# Nanobody design against a VapC family toxin

The target was a VapC family toxin from a type II toxin-antitoxin system of Actinomycetes.

Target sequence: MTGLLLDTHVVLWLLDGSPRLGERARERITAGEVVFFSGASAWEMSIKANLGKLALPADLDEVIERSGLRDLPVTRRHALASGHTVLPHRDPFDAILVAQATAERLTLLTADEKLLSALPGAVDATR

Starting nanobody (VHH): QVQLQESGGGLVQAGGSLRLSCAASGTIYLPLIMGWYRQAPGKERELVASISVLGTTNYADSVKGRFTISRDNAKNTVYLQMNSLKPEDTAVYYCAVSFRVPGGGGERYYYWGQGTQVTVSS

Modelled complex:
């Protein structure tokens, strides 16, 4: 499988039209590569929305689908592999995204400096 | 092919109201951003208001408090409620949308409507 995997913030920036998403990253996302949305990001978004930290439309699942993003389920393989991801203070959602990108040979787009340093193939979403 | 159908323009007296609408058809995808731009004779086209698929809005300073943008994702339609209209609001108003289309090698686009005239008389 080839394509792009967006981290949670990058998905939100794309959907919201945020200038935080860099021009080159935006061009790459729109250039016809397959772009994946992880179940880990959906879970993180759901938690943040329930805590009042993120406003989401009631029909988020359909919004994601109709925005042209492909579903990437979190499998047992992804979850077990995420325990081997070396991050100084683990964010479990980041660990799963890194495990998925590695296992599925996807390019992770992120603005997280720690992930950019830890995963040589990751792309800076602010550029 | 994506088609934009604008409606709601016309002639109105100052202080009046108009409601513009723009429906996007010819696609199953939602525009990520929908918005309204305007251009008066001899002036550059300027953003009036925009709304993201998540509902985040932006307004030009000149219309804040008077204009309200909204969208209906089920109908792929954006609306601009224009209240307390002033002669300086006179312009051609253009609907604009942007998309992301999966798996295509082609363009992921900004589409523009043909424009609808709004004229505000004293």
């Amino acid at each position: 499988m080839t394509g792009l995997l967006l981290d949670t913030h990058v998905v939100l920036w794309l959907l919201d039209g945020s200038p935080r998403l860099g021009e080159r990253a935006r061009e790459r996302i729109t250039a016809g590569e397959v772009v994946f949305f992880s179940g880990a990001s959906a879970w993180e978004m759901s938690i943040k929305a329930n805590l009042g930290k993120l406003a989401l439309p009631a029909d988020l699942d359909e919004v994601i689908e109709r925005s042209g993003l492909r579903d990437l389920p979190v499998t047992r393989r992804h979850a077990l592999a995420s325990g081997h991801t070396v991050l100084p203070h683990r964010d479990p959602f980041d660990a799963i995204l890194v495990a998925q990108a590695t296992a599925e040979r996807l390019t992770l787009l992120t603005a997280d400096e720690k992930l950019l340093s830890a995963l040589p193939g990751a792309v800076d979403a602010t550029r | 092919q994506v088609q934009l159908q604008e409606s709601g323009g016309g002639l109105v007296q100052a202080g009046g109201s108009l409601r513009l609408s723009c429906a996007a058809s010819g696609t199953i995808y939602l525009p990520l951003i929908m918005g309204w731009y305007r251009q008066a004779p001899g002036k550059e086209r300027e953003l009036v208001a925009s709304i993201s698929v998540l509902g985040t809005t932006n307004y030009a300073d000149s219309v804040k408090g008077r204009f309200t943008i909204s969208r209906d994702n089920a109908k792929n339609t954006v609306y601009l409620q224009m209240n307390s209209l002033k002669p300086e609001d006179t312009a051609v108003y253009y609907c604009a949308v942007s998309f992301r289309v999966p798996g295509g090698g082609g363009e992921r686009y900004y589409y523009w409507g043909q424009g609808t005239q709004v004229t505000v008389s004293s």

Both chains are numbered sequentially, without an antibody numbering scheme. The target's site included helical residues L14 to D16, I29, V63 and R66, with nearby loops and strand residue V35. All structures and changes in binding were computed, not measured. Each trial edited the parent, the best design up to that point.

## Trial 1

The S52V, L54I, R100E variant was predicted to be a far weaker binder than the parent. In the parent's CDR2, S52 hydrogen-bonded to target D16 and L54 lay against target L15, D16 and P57. In CDR3, R100 hydrogen-bonded to the target's backbone. The variant could not be placed reliably, and no single edit could be blamed.

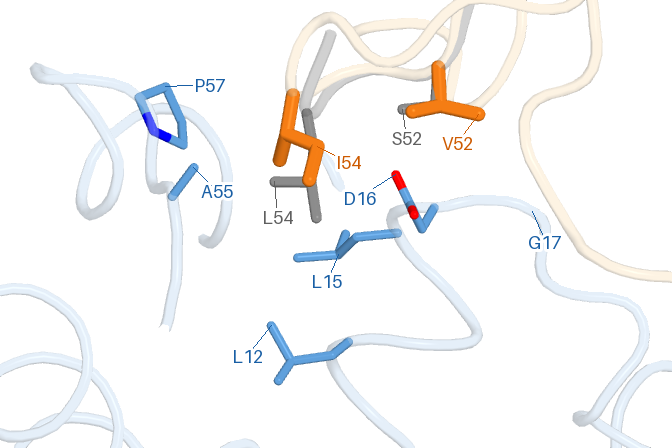
L54I and S52V overlaid on the parent's pose near target L15, D16 and P57, with old side chains gray, new ones orange and target residues blue. Throughout, dashed lines are the polar contacts of just the one model drawn; only those that persist from model to model count as bonds in the text.

## Trial 2

Together, Y29F, S52R and L54I made the nanobody bind far worse in the prediction. Y29, in CDR1, had rested on target R66 and G68. Its hydroxyl was removed along with that of S52, but without a dependable pose the effects could not be separated.

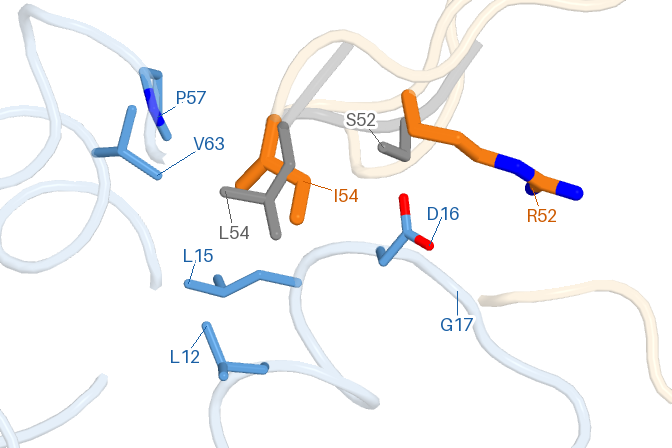
L54I and S52R near target L15, D16 and P57.

## Trial 3

S52N alone greatly weakened predicted binding. Asparagine can donate hydrogen bonds like serine, but its longer amide may have fitted poorly beside target D16. No trustworthy pose emerged to check this.

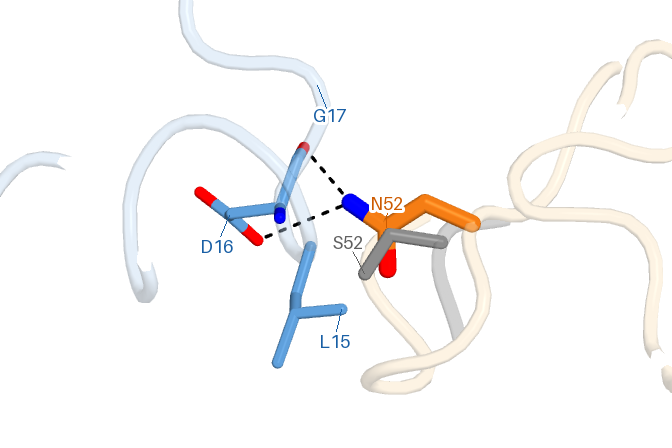
S52N beside target L15, D16 and G17.

## Trial 4

With S52F, T56R and V101G applied, predicted binding went up, and this variant became the parent. F52 gave up the hydrogen bond to target D16 and lay across D16 and G17. In CDR2, R56 replaced threonine's hydrogen bond to D16 with a salt bridge. CDR3's V101 had made no lasting contact, and G101 only grazed target A31.

Binder L32 and L54 also gained contacts with target L15, while binder I33 left G17. The ring and the charge pair both plausibly helped, but neither was isolated.

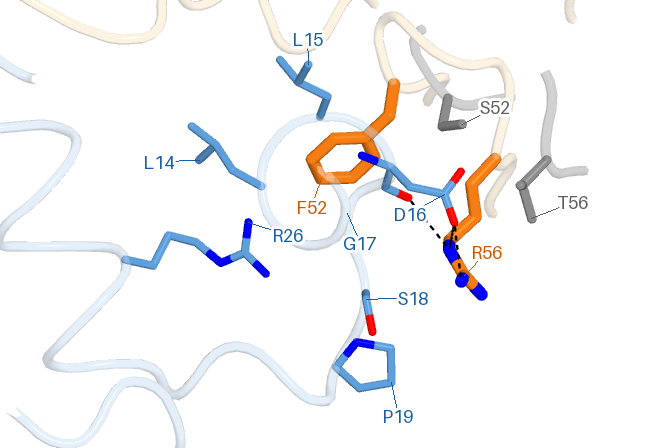
S52F and T56R near target D16, G17 and R26.

## Trial 5

Following L30D, F52K and R100N, the nanobody was predicted to bind far more weakly. CDR1's L30 had touched target V63 and R66, F52 had covered D16 and G17, and R100 had lain against L14, I29 and V35. Polar replacements may have cost nonpolar contact, though no reliable pose was found.

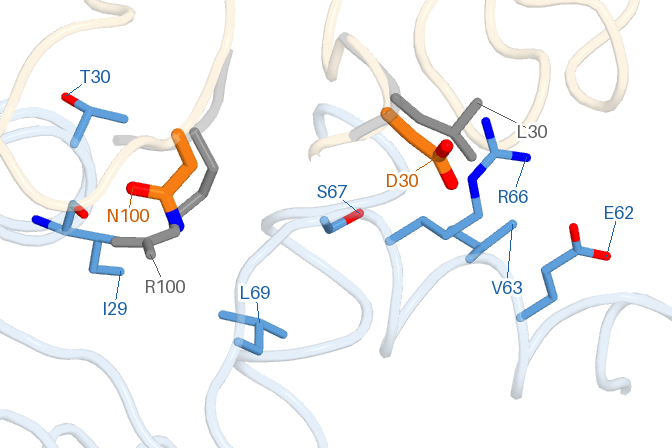
R100N and L30D overlaid on the parent's pose near target I29, V63 and R66.

## Trial 6

The R56K variant was a weaker predicted binder than the parent. Lysine still touched target D16 but lost the salt bridge, and binder R100 left target L14. Positive charge alone seemed insufficient: arginine's reach and broad guanidinium group probably suited the carboxylate better.

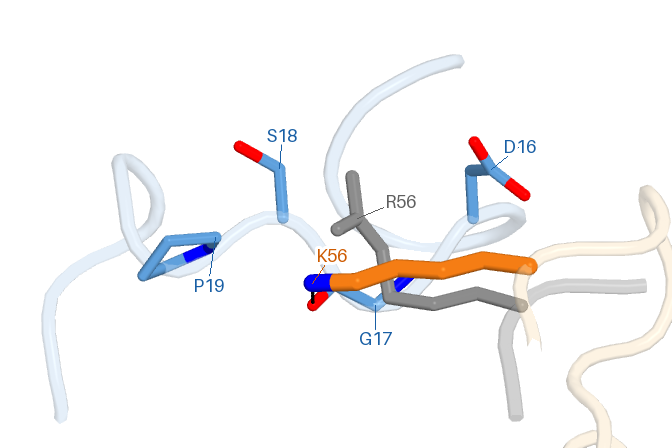
R56K near target D16 and G17.

## Trial 7

R100V made the nanobody bind better in the model and was carried forward. Arginine had hydrogen-bonded to the backbone of target I29 and G68, whereas valine nestled against V35 and L69. A compact nonpolar side chain apparently suited this hydrophobic patch.

Binder G101 gained a backbone hydrogen bond with target I29, R56 one to the G17 backbone, and F52 reached target R26. Binder L30 left V63, and R56 lost its packing on D16.

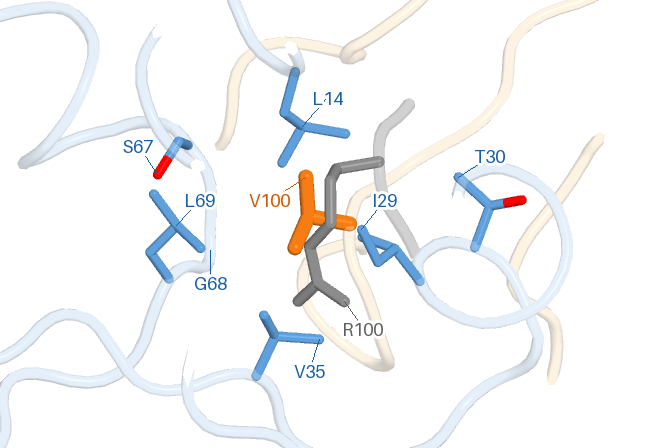
R100V among target I29, V35 and L69.

## Trial 8

L30S improved predicted binding and was kept. Leucine had rested against target R66; serine preserved the backbone hydrogen bond with that residue and added a side-chain one. A small hydroxyl probably served better beside this arginine. In CDR3, G101 and G105 also gained backbone hydrogen bonds with target G32 and T30, respectively.

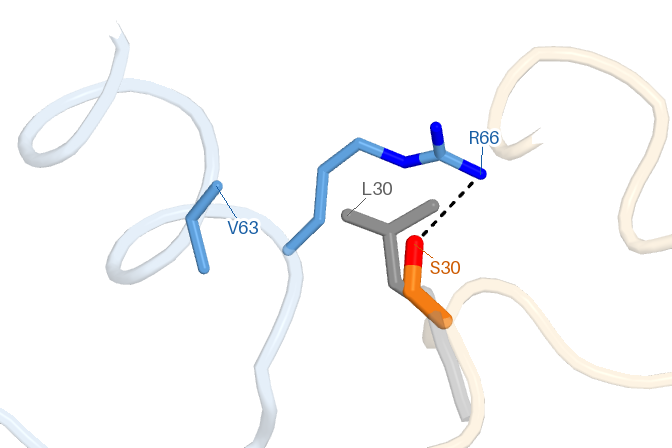
L30S near target V63 and R66.

## Trial 9

When S30N, L54V and V100P were applied, predicted binding fell steeply and the pose shifted. N30 lost serine's side-chain hydrogen bond to target R66. V54 did not reach target V63, which L54 touched in this parent. P100 retained target L69 but lost valine's contacts with L14, I29 and V35. Any of these losses could have contributed.

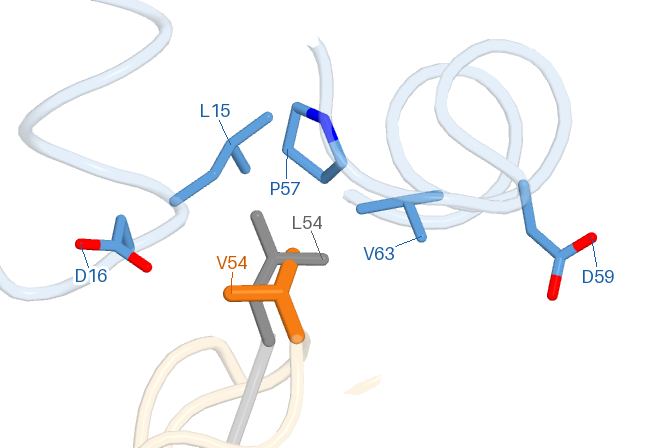
L54V near target L15, P57 and V63.

## Trial 10

Following L54W, R56S and G104L, modelled binding was far weaker, with no dependable pose. Tryptophan may have crowded leucine's place by target L15 and P57, and serine could not replace the salt bridge to D16. CDR3's G104 had only brushed target T30 to G32. The individual effects remained unknown.

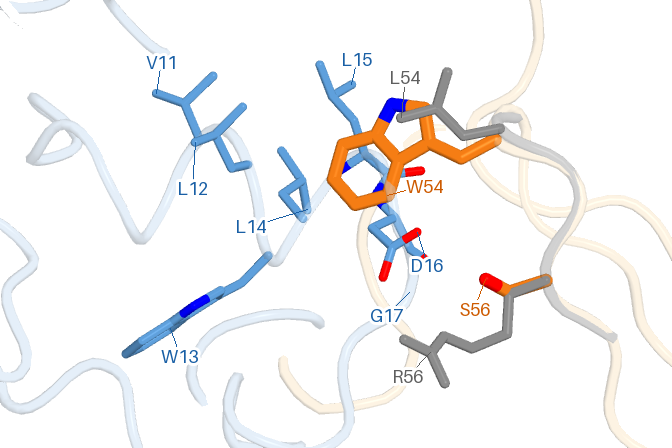
L54W and R56S overlaid on the parent's pose near target L15, D16 and G17.

## Trial 11

The G101P variant was predicted to be a weaker binder than the parent. Proline touched target T30 and G32 but lost glycine's backbone hydrogen bonds with I29 and G32, consistent with its missing amide hydrogen and rigid ring. Binder V100, P102 and G105 also lost contacts.

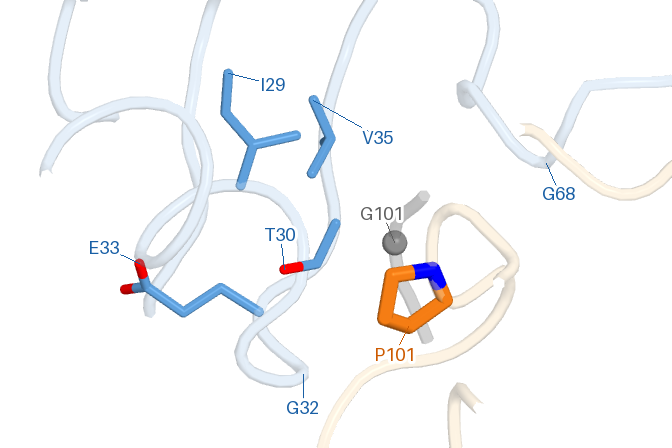
G101P near target I29, T30 and G32.

## Trial 12

L54K made the nanobody bind far worse in the prediction. Leucine had sat among target L15, D16, P57 and V63, whereas lysine made no lasting contact. The pose moved and binder R56 lost its salt bridge. This largely nonpolar spot probably could not accommodate a charge.

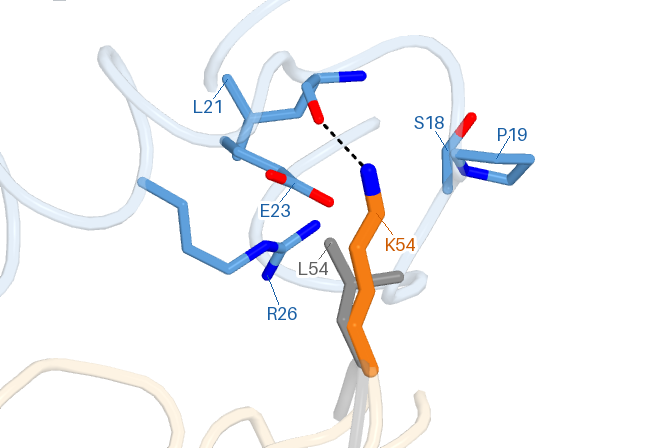
L54K, with the old binder overlaid on the new pose, near target S18, P19, E23 and R26.

## Trial 13

Together, G101S, G104D and G105P weakened predicted binding. S101 merely grazed target G68, and neither D104 nor P105 held a contact. The backbone hydrogen bonds with target I29, G32 and T30 were gone, although binder Y109 gained contact with G32. The loop may have needed glycine's flexibility, but the edits were not separated.

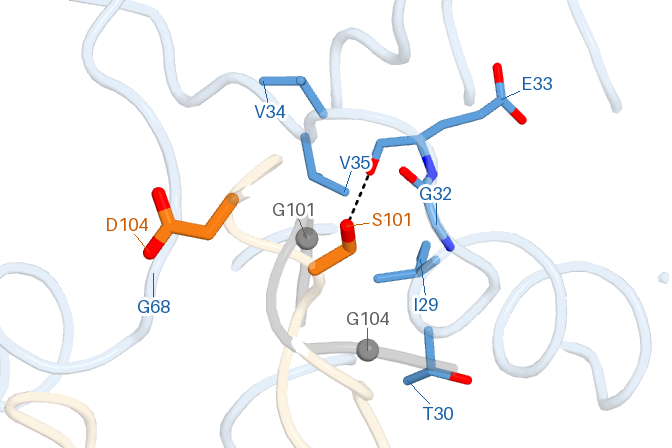
G101S and G104D near target I29, T30 and G32.

## Trial 14

With R56L applied, predicted binding dropped sharply, and no reliable pose was found. In the parent, arginine paired with target D16 and hydrogen-bonded to the backbone of D16 and G17. Leucine's side chain could do neither, which probably explained the loss.

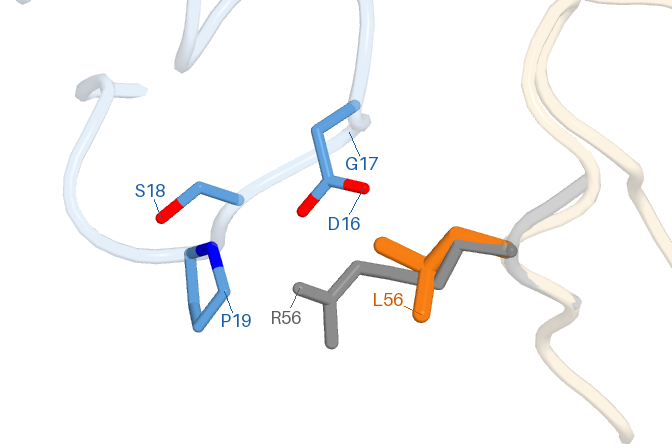
R56L overlaid on the parent's pose near target D16 and G17.

## Trial 15

Following L54I alone, the nanobody was expected to bind far more weakly. Isoleucine kept target L15, D16 and P57 but missed V63, as valine had, and binder G101 lost its hydrogen bond with target G32. Leucine's shape seemed to matter beyond its hydrophobicity, although these small contact changes did not fully explain so large a drop.

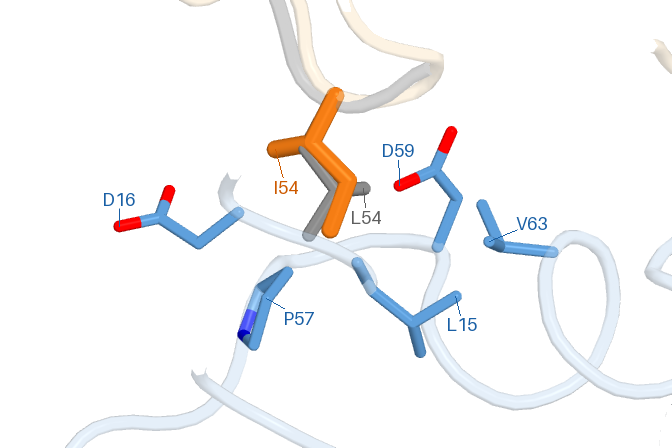
L54I near target L15, P57 and V63.

## Final design and what the target favored

The best design came from trial 8 and carried L30S, S52F, T56R, R100V and V101G. It was predicted to bind far better than the start, with a confidently modelled interface.

Final sequence: QVQLQESGGGLVQAGGSLRLSCAASGTIYSPLIMGWYRQAPGKERELVASIFVLGRTNYADSVKGRFTISRDNAKNTVYLQMNSLKPEDTAVYYCAVSFVGPGGGGERYYYWGQGTQVTVSS

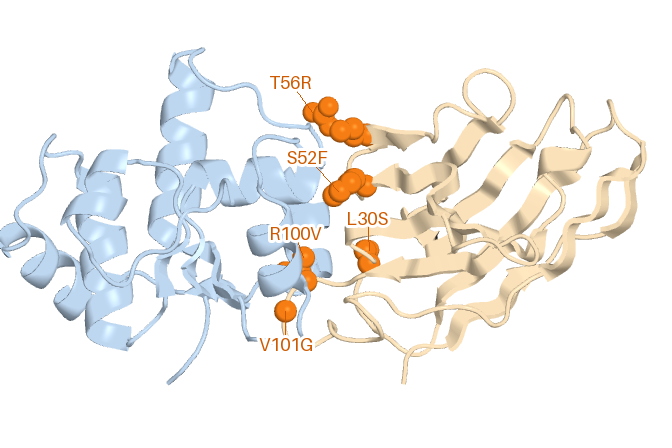
The final complex, with the target pale blue, the binder pale orange and side chains that differ from the start as orange spheres.

In CDR2, the predictions favored leucine at 54, reaching target L15, P57 and V63, and arginine at 56, pairing with target D16. Phenylalanine at 52 covered target D16, G17 and R26, though it was never tested alone. In CDR1, they favored a small hydroxyl at 30 for target R66, which framework N73 and N76 also held. In CDR3, they favored compact, nonpolar valine at 100 against target V35 and L69, with glycines at 101 and 105 making backbone hydrogen bonds.

The single edits to avoid, by these predictions, were asparagine at 52, isoleucine or lysine at 54, lysine or leucine at 56, and proline at 101. Even conservative swaps at 54 and 56 lowered predicted binding.